Designing a nanobody against D-aminoacyl-tRNA deacylase

How does a protein grip a surface where charged and oily side chains lie side by side? This site on bacterial D-aminoacyl-tRNA deacylase spreads across a helix and neighbouring strands, mixing glutamates and an arginine, which are costly to strip of water, with hydrophobic residues, which gain from being covered. Every structure and outcome here is computed, so the verdicts reflect predicted interfaces and not measured affinities.

Target: MIALIQRVEKSWVKVNGEQIAAIGRGYNILLGVMEGDTYEDVTKLVRKVLALRIFPNEEGKMDRNIVQVVGEVLVVSQFTLAGRIKKGNRPDFTGAMEPKGAKTLYELFIEVLSRELTVASGEFGAMMEVGIVNDGPVTIIADSKTL

Starting nanobody: EVQLVESGGGLVQPGGSLRLSCAASGRTSSLFLMAWFRQAPGQEREFVAGIILSSGYPLYADSVRGRFTNSRDNSKNTLYLQMNSLRAEDTAVYYCAAVPKYKIPRIYRPSGMSYWGQGTLVTVSS

Structure prediction before any mutation:
């Protein structure tokens, strides 16, 4: 399971011109559910997201986690993170989990993360306009299979 | 708006069973999760069980795992809680609760739920 984590000052989702979700300070997370992922991959990624120390302390050093800064998370489904481009210029997405199972694990990621934080979400499978004001910039890719 | 109405509470002996129902009405398609909370006398409300409405994925507190089973009737927007092997410590007012899609405050605190039923009393006593 892949989480593309961006530190944001604000982030939002629009569907059909209507804003359905927004956060202030925290993370935008693009979440890709891979074939073979389970609930263990969800809990492993959520644990890392909560513990990750990428907010500045009083000296400007990356020292604080999202819980310490009372941050929010916006979770956006992104199956295209499975994209392989080694063989030509058309991406191969066969590494992504099928939509029904992917939606289940995506919703479980939201639920597990919401035990500790306020969590906003997009609409699974919809065409979305995703607004991201990266604060830094700071972007981290977490892969549950290599953690 | 969403309205939640609980039923099925009552008096039961230790080791007995009850089935609680929560009927949801209004904008129920806007919901992410429905849950049961309980409040014993002098205690705060605590999470008991829940269900993610899209998938039907069940969630349980450790204190009730293996004894309680939640389920739902999709056609009636009704959440059920089957309570088996009841104990004196299960005595409480049981509340149905729900949270909408798209923004979820800390989900297992009472402040994280957007909608509440009125409660149904369960008494486990000899």
């Amino acid at each position: 399971m892949i989480a593309l984590i961006q530190r944001v000052e604000k982030s939002w989702v629009k569907v059909n011109g209507e804003q359905i979700a927004a956060i202030g300070r925290g993370y935008n997370i693009l979440l890709g559910v891979m074939e073979g992922d389970t609930y263990e991959d969800v809990t492993k990624l959520v644990r890392k997201v909560l513990a990750l120390r990428i907010f500045p302390n009083e000296e400007g050093k990356m020292d604080r986690n999202i819980v310490q800064v009372v941050g929010e998370v916006l979770v956006v489904s992104q199956f295209t993170l499975a994209g392989r481009i080694k063989k030509g210029n058309r991406p191969d997405f066969t590494g992504a989990m099928e939509p029904k199972g992917a939606k289940t694990l995506y919703e479980l990621f939201i639920e597990v993360l919401s035990r500790e934080l306020t969590v906003a979400s997009g609409e699974f499978g919809a065409m979305m306009e995703v607004g991201i004001v990266n604060d830094g910039p700071v972007t981290i890719i977490a892969d549950s299979k290599t953690l | 708006e969403v309205q939640l109405v609980e039923s099925g509470g009552g008096l039961v002996q230790p080791g007995g069973s009850l089935r609680l129902s929560c009927a949801a009405s209004g904008r129920t398609s806007s919901l992410f999760l429905m849950a049961w909370f309980r409040q014993a006398p002098g205690q705060e409300r605590e999470f008991v069980a829940g269900i993610i409405l899209s998938s039907g994925y069940p969630l349980y507190a450790d204190s009730v795992r293996g004894r309680f089973t939640n389920s739902r009737d999709n056609s009636k927007n009704t959440l059920y809680l089957q309570m088996n092997s009841l104990r004196a410590e299960d005595t409480a007012v049981y509340y149905c609760a729900a949270v909408p899609k798209y923004k979820i405050p800390r989900i297992y605190r009472p402040s994280g739920m957007s909608y509440w039923g009125q409660g149904t009393l369960v008494t486990v006593s000899s």

Residues are numbered sequentially along each chain, without an antibody numbering scheme. Each round mutates the template, the best nanobody so far, in its binding loops CDR1, CDR2 or CDR3.

Round 1. What do Y102H, I104P and M113Y do to CDR3? Result: the variant comes out far behind in the prediction. In the template, Y102 and I104 form backbone hydrogen bonds with target strand residues S121 and V119, while M113 has no lasting contact. The variant cannot be placed reliably, so contacts cannot tell us which mutation is responsible.

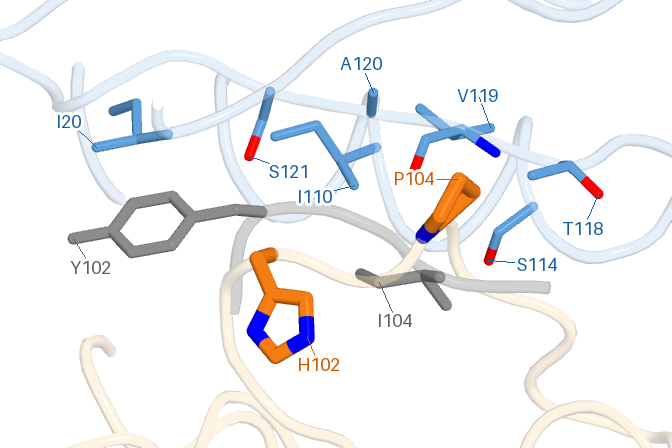
Y102H and I104P are laid onto the template's pose near target I20, V119 and S121, with old side chains gray, new ones orange and target residues blue. Each close-up shows one of several predicted models, with close polar atoms joined by dashes; only those that persist from model to model count as bonds in the text.

Round 2. Suppose we combine I52K and L59Y in CDR2 with Y102R? Result: this also falls far behind, with no dependable pose. The template's I52 rests against target E107, L108 and E111. Nearby glutamates may not repay the cost of burying a lysine there, though the other mutations could matter as much.

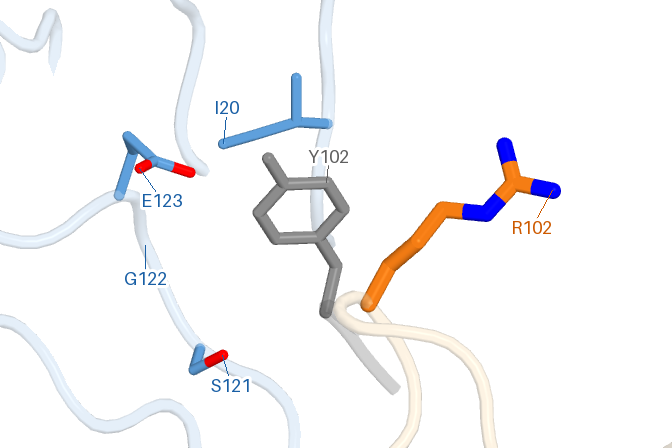
Y102R is overlaid on the template's pose beside target I20, S121 and E123.

Round 3. What about L59F, Y102H and I107L? Result: the variant comes out ahead in the prediction and becomes the template. H102 keeps the tyrosine's hydrogen bonds to target S121 and E123 and adds bonds to the backbone of S121 and G122, perhaps because its smaller, nitrogen-bearing ring suits that spot. F59 still lies against target E111. L107 retains the backbone bond to target S114 while trading contact with R115 for E111, and nanobody S55 leaves target T104. No mutation can be credited alone.

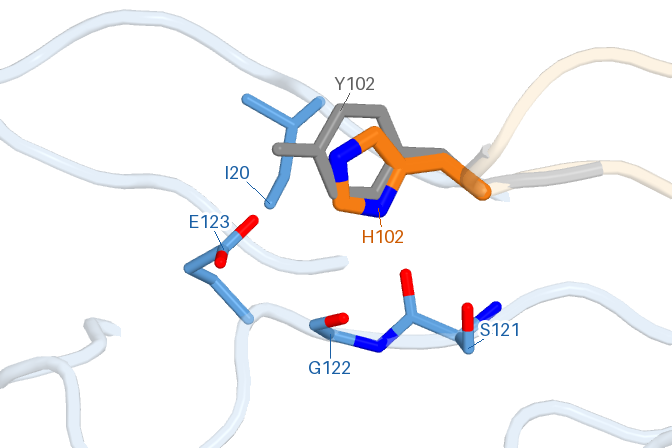
Y102H is shown with target I20, S121, G122 and E123.

Round 4. How do I52L, F59Y and Y108R fare along the helix? Result: they come out behind. L52 and Y59 keep their predecessors' partners. R108 replaces a hydrogen bond to target E111 with a salt bridge, but sits near target R115, whose like charge may offset the gain. Nanobody S54 and K103 also lose polar links to target E107 and E72, respectively.

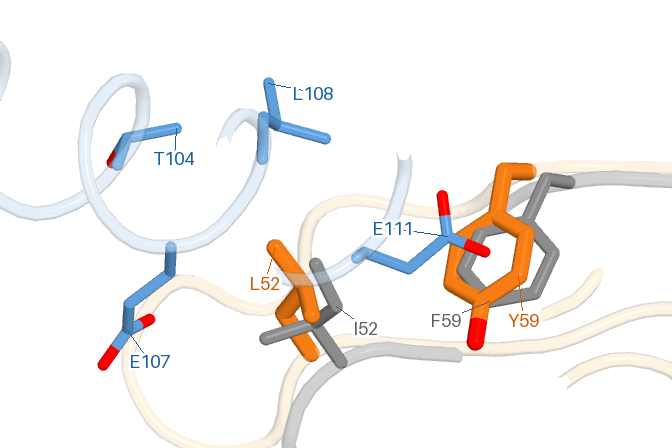
I52L and F59Y appear beside target E107, L108 and E111.

Round 5. What follows from I104P, P105F and G112S in CDR3? Result: the prediction puts this variant ahead, and all three mutations enter the template. The backbone bond to target V119 passes from position 104 to 105, which makes chemical sense, since proline has no backbone NH to donate. F105 lies against target I110 and S114, plausibly burying more surface than the glancing proline did, and P104 meets target A120. Nanobody S112 makes no lasting contact, and K103 loses target E72 and T118. With Y102H and I104P both now accepted, round 1 may reflect M113Y or a proline at 104 without its present neighbours.

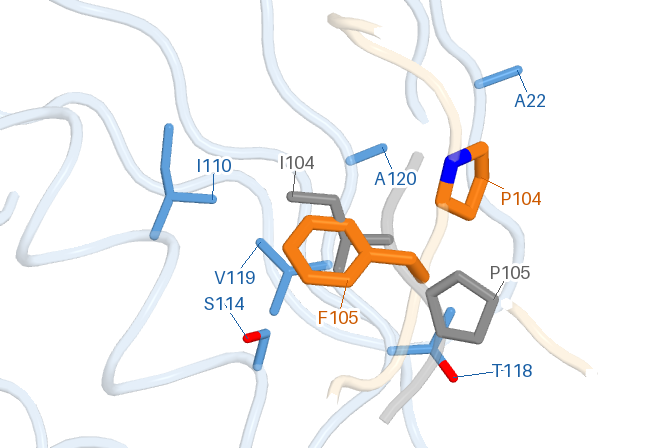
I104P and P105F are shown with target I110, S114, V119 and A120.

Round 6. Where do F32M in CDR1 and R106F and L107F in CDR3 take us? Result: far behind in the prediction. The template's F32 covers target E107 and I110, while its R106 and L107 bond to the backbone of target E116 and S114. No trustworthy pose emerges to show which interaction gives way.

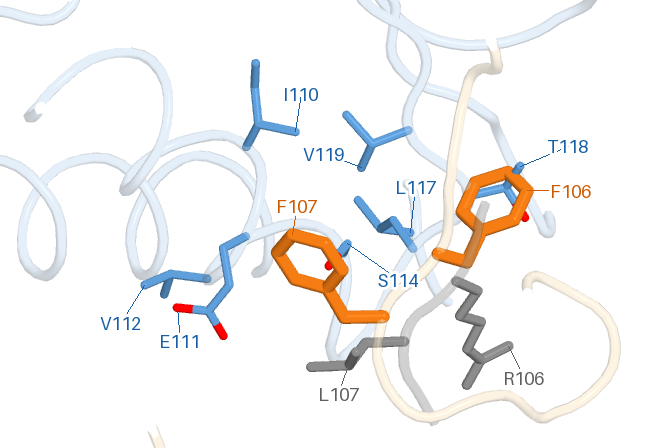
R106F and L107F are laid onto the template's pose near target E111, S114 and L117.

Round 7. And if F32M comes with F105I and R106L? Result: again the design lands far behind. M32 has no steady hold on the helix, I105 keeps the bond to target V119 but loses I110, and L106 cannot make arginine's hydrogen bond to target E116. Nanobody H102 also loses its backbone pairing with target S121. Removing both rings from target I110 is one plausible cause.

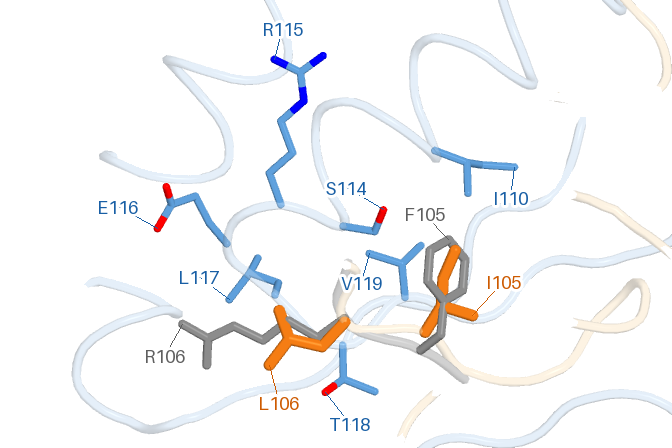
R106L and F105I appear with target I110, E116, L117 and V119.

Round 8. What happens with F32I, S54L and Y57W? Result: the variant comes out far behind, and its position on the target is uncertain. Leucine lacks the hydroxyl that nanobody S54 offers target E107, but the rings touching target I110 and L108 change too, leaving the cause open.

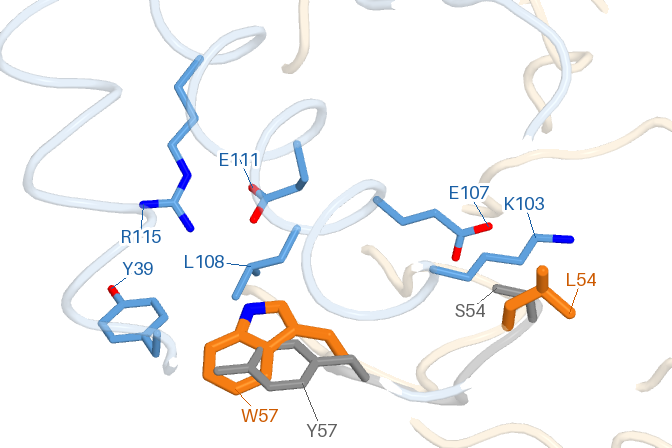
Y57W and S54L are shown with target Y39, K103, E107 and L108.

Round 9. How does the template take F32R, Y57G and P104W? Result: the prediction leaves this design far behind, without a settled pose. Glycine removes the ring lying on target L108, arginine brings charge toward target I110, and tryptophan may crowd target A120. Any of these could contribute.

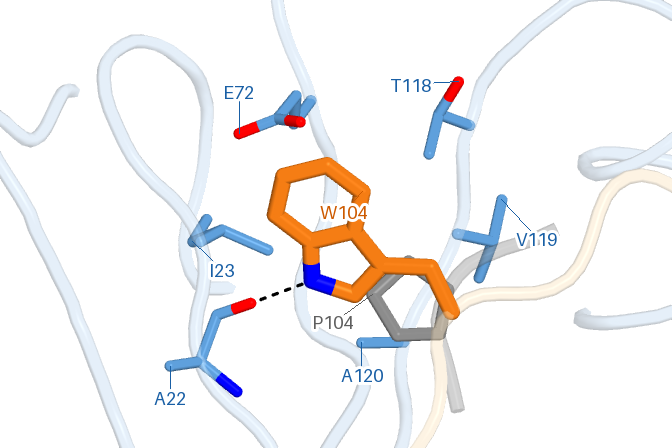
P104W is drawn with target A22, T118, V119 and A120.

Round 10. What do you expect from F32L, I52P and Y108I? Result: they finish far behind. All three original side chains touch the target helix, with nanobody Y108 against target R115. Proline might also distort CDR2, but there is no reliable model of the complex to check.

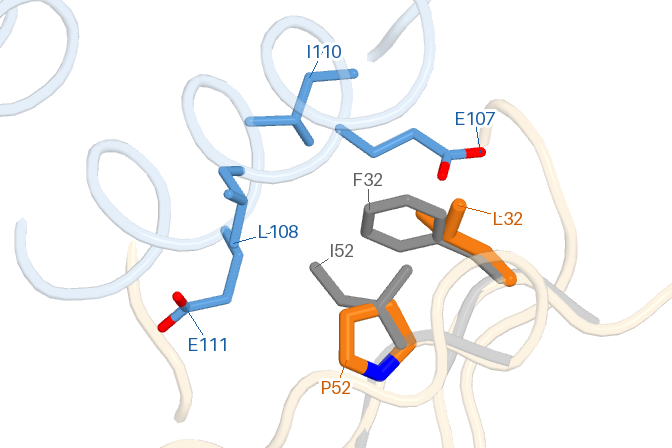
I52P and F32L are overlaid on the template's pose near target E107, L108, I110 and E111.

Round 11. What of F32Y, Y57F and F59H? Result: the variant comes out about level in the prediction, so the template stays. Y32 preserves the ring's packing and adds hydrogen bonds to the backbone of target E107 and E111. F57 reaches target Y39 as well as L108, and H59 exchanges target E111 for a hydrogen bond to R115. New hydrogen bonds need not bring a net gain, since they can replace bonds to water.

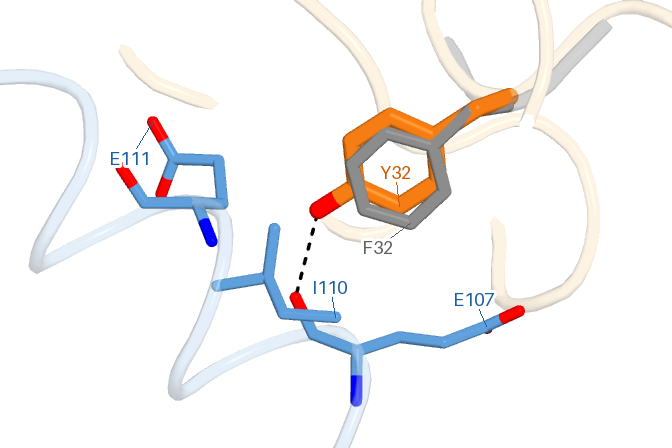
F32Y is shown beside target E107, I110 and E111.

Round 12. How do the polar mutations F32N, S55N and L107T compare? Result: they trail far behind, with no convincing placement. Nanobody S55 only grazes the target in the template, so the likelier cost is the hydrophobic surface that F32 and L107 present to the helix.

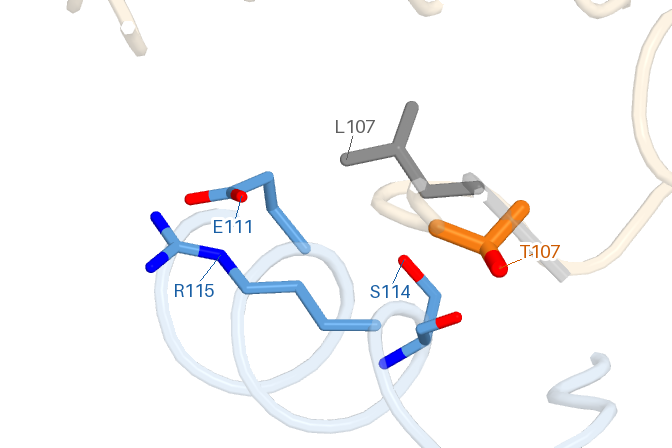
L107T is laid onto the template's pose beside target E111, S114 and R115.

Round 13. What if we make Y57I, P104L and L107Y? Result: the nanobody comes out far behind and adopts a different pose. Y107 now pairs with the backbone of target I20 instead of S114, L104 meets target I110 and V119, and I57 moves from target L108 to K10. These contacts belong to another arrangement and say little about each mutation's local fit.

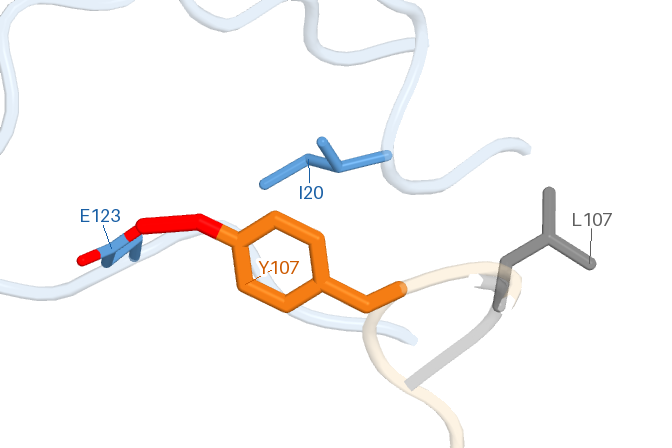
L107Y appears with target I20 and E123, with the template laid onto the variant's pose.

Round 14. How about F32L, Y57W and R106G? Result: the prediction places them behind. W57 extends from target L108 to Y39 and T104, but L32 loses target I110 and G106 gives up the hold on target E116 and most contact with L117. Those losses may outweigh the gains, which include a hydrogen bond from nanobody R109 to target T118.

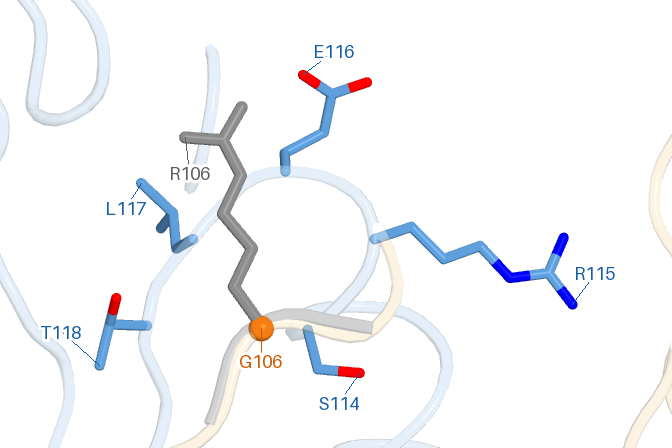
R106G is shown with target S114, E116, L117 and T118.

Round 15. And Y57W alongside F32I and Y108G? Result: this combination ends far behind. W57 makes the same broader contact, but I32 and G108 only brush the helix, and nanobody H102 loses its backbone pairing with target S121. A larger ring in one place apparently cannot replace rings removed elsewhere.

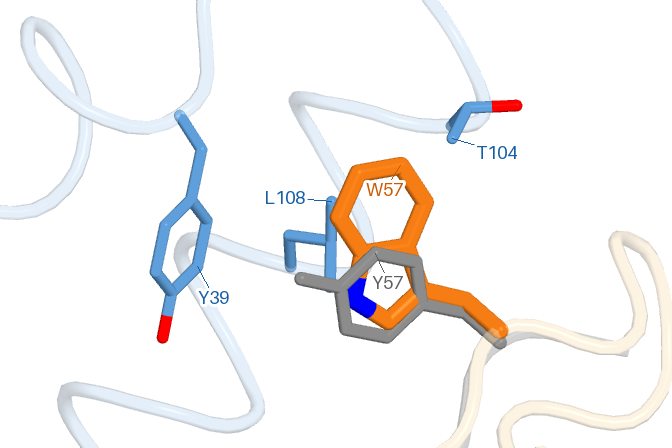
Y57W is drawn with target Y39, T104 and L108.

Round 16. What do S55D, L107K and S114H do in the nanobody? Result: they come out far behind in the prediction. K107 keeps the backbone bond to target S114 and gains a salt bridge to E111, but approaches the positive R115. D55 turns a glancing contact into a negative charge beside target E107, while H114 stays unengaged. Repulsion is a reasonable inference, as in round 4.

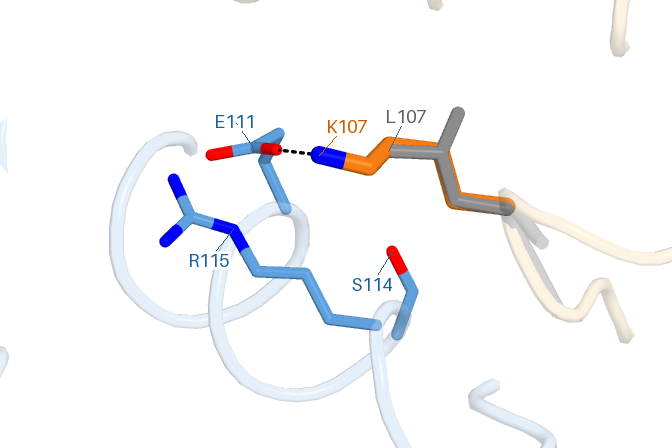
L107K appears beside target E111, S114 and R115.

The best design is the template from round 5, carrying L59F, Y102H, I104P, P105F, I107L and G112S. It comes out far ahead of the starting nanobody in the prediction, with a confidently modelled interface.

Final nanobody: EVQLVESGGGLVQPGGSLRLSCAASGRTSSLFLMAWFRQAPGQEREFVAGIILSSGYPFYADSVRGRFTNSRDNSKNTLYLQMNSLRAEDTAVYYCAAVPKHKPFRLYRPSSMSYWGQGTLVTVSS

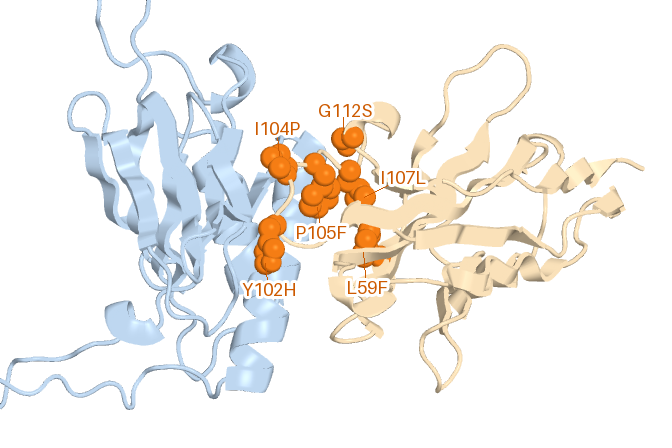
The final complex shows the target in pale blue and the nanobody in pale orange, with side chains that differ from the start as orange spheres.

So what does this target want? The predictions favor a CDR3 that bonds to the target's backbone: H102 to S121 and G122, F105 to V119, R106 to E116 and L107 to S114. In the nanobody, that suggests a compact polar ring at 102, proline followed by a hydrophobic ring at 104 and 105, a long hydrogen-bond donor at 106 and an aliphatic side chain at 107.

Along the helix, they favor uncharged cover: aromatic residues at nanobody positions 32, 57, 59 and 108, isoleucine at 52 and a small hydroxyl at 54. Every variant lacking a ring at 32, over target I110, falls behind. The predictions likewise discourage stripping contact residues to glycine and adding charges where a like charge waits, especially between target E111 and R115. Because the mutations always come in groups, each of these preferences remains an inference.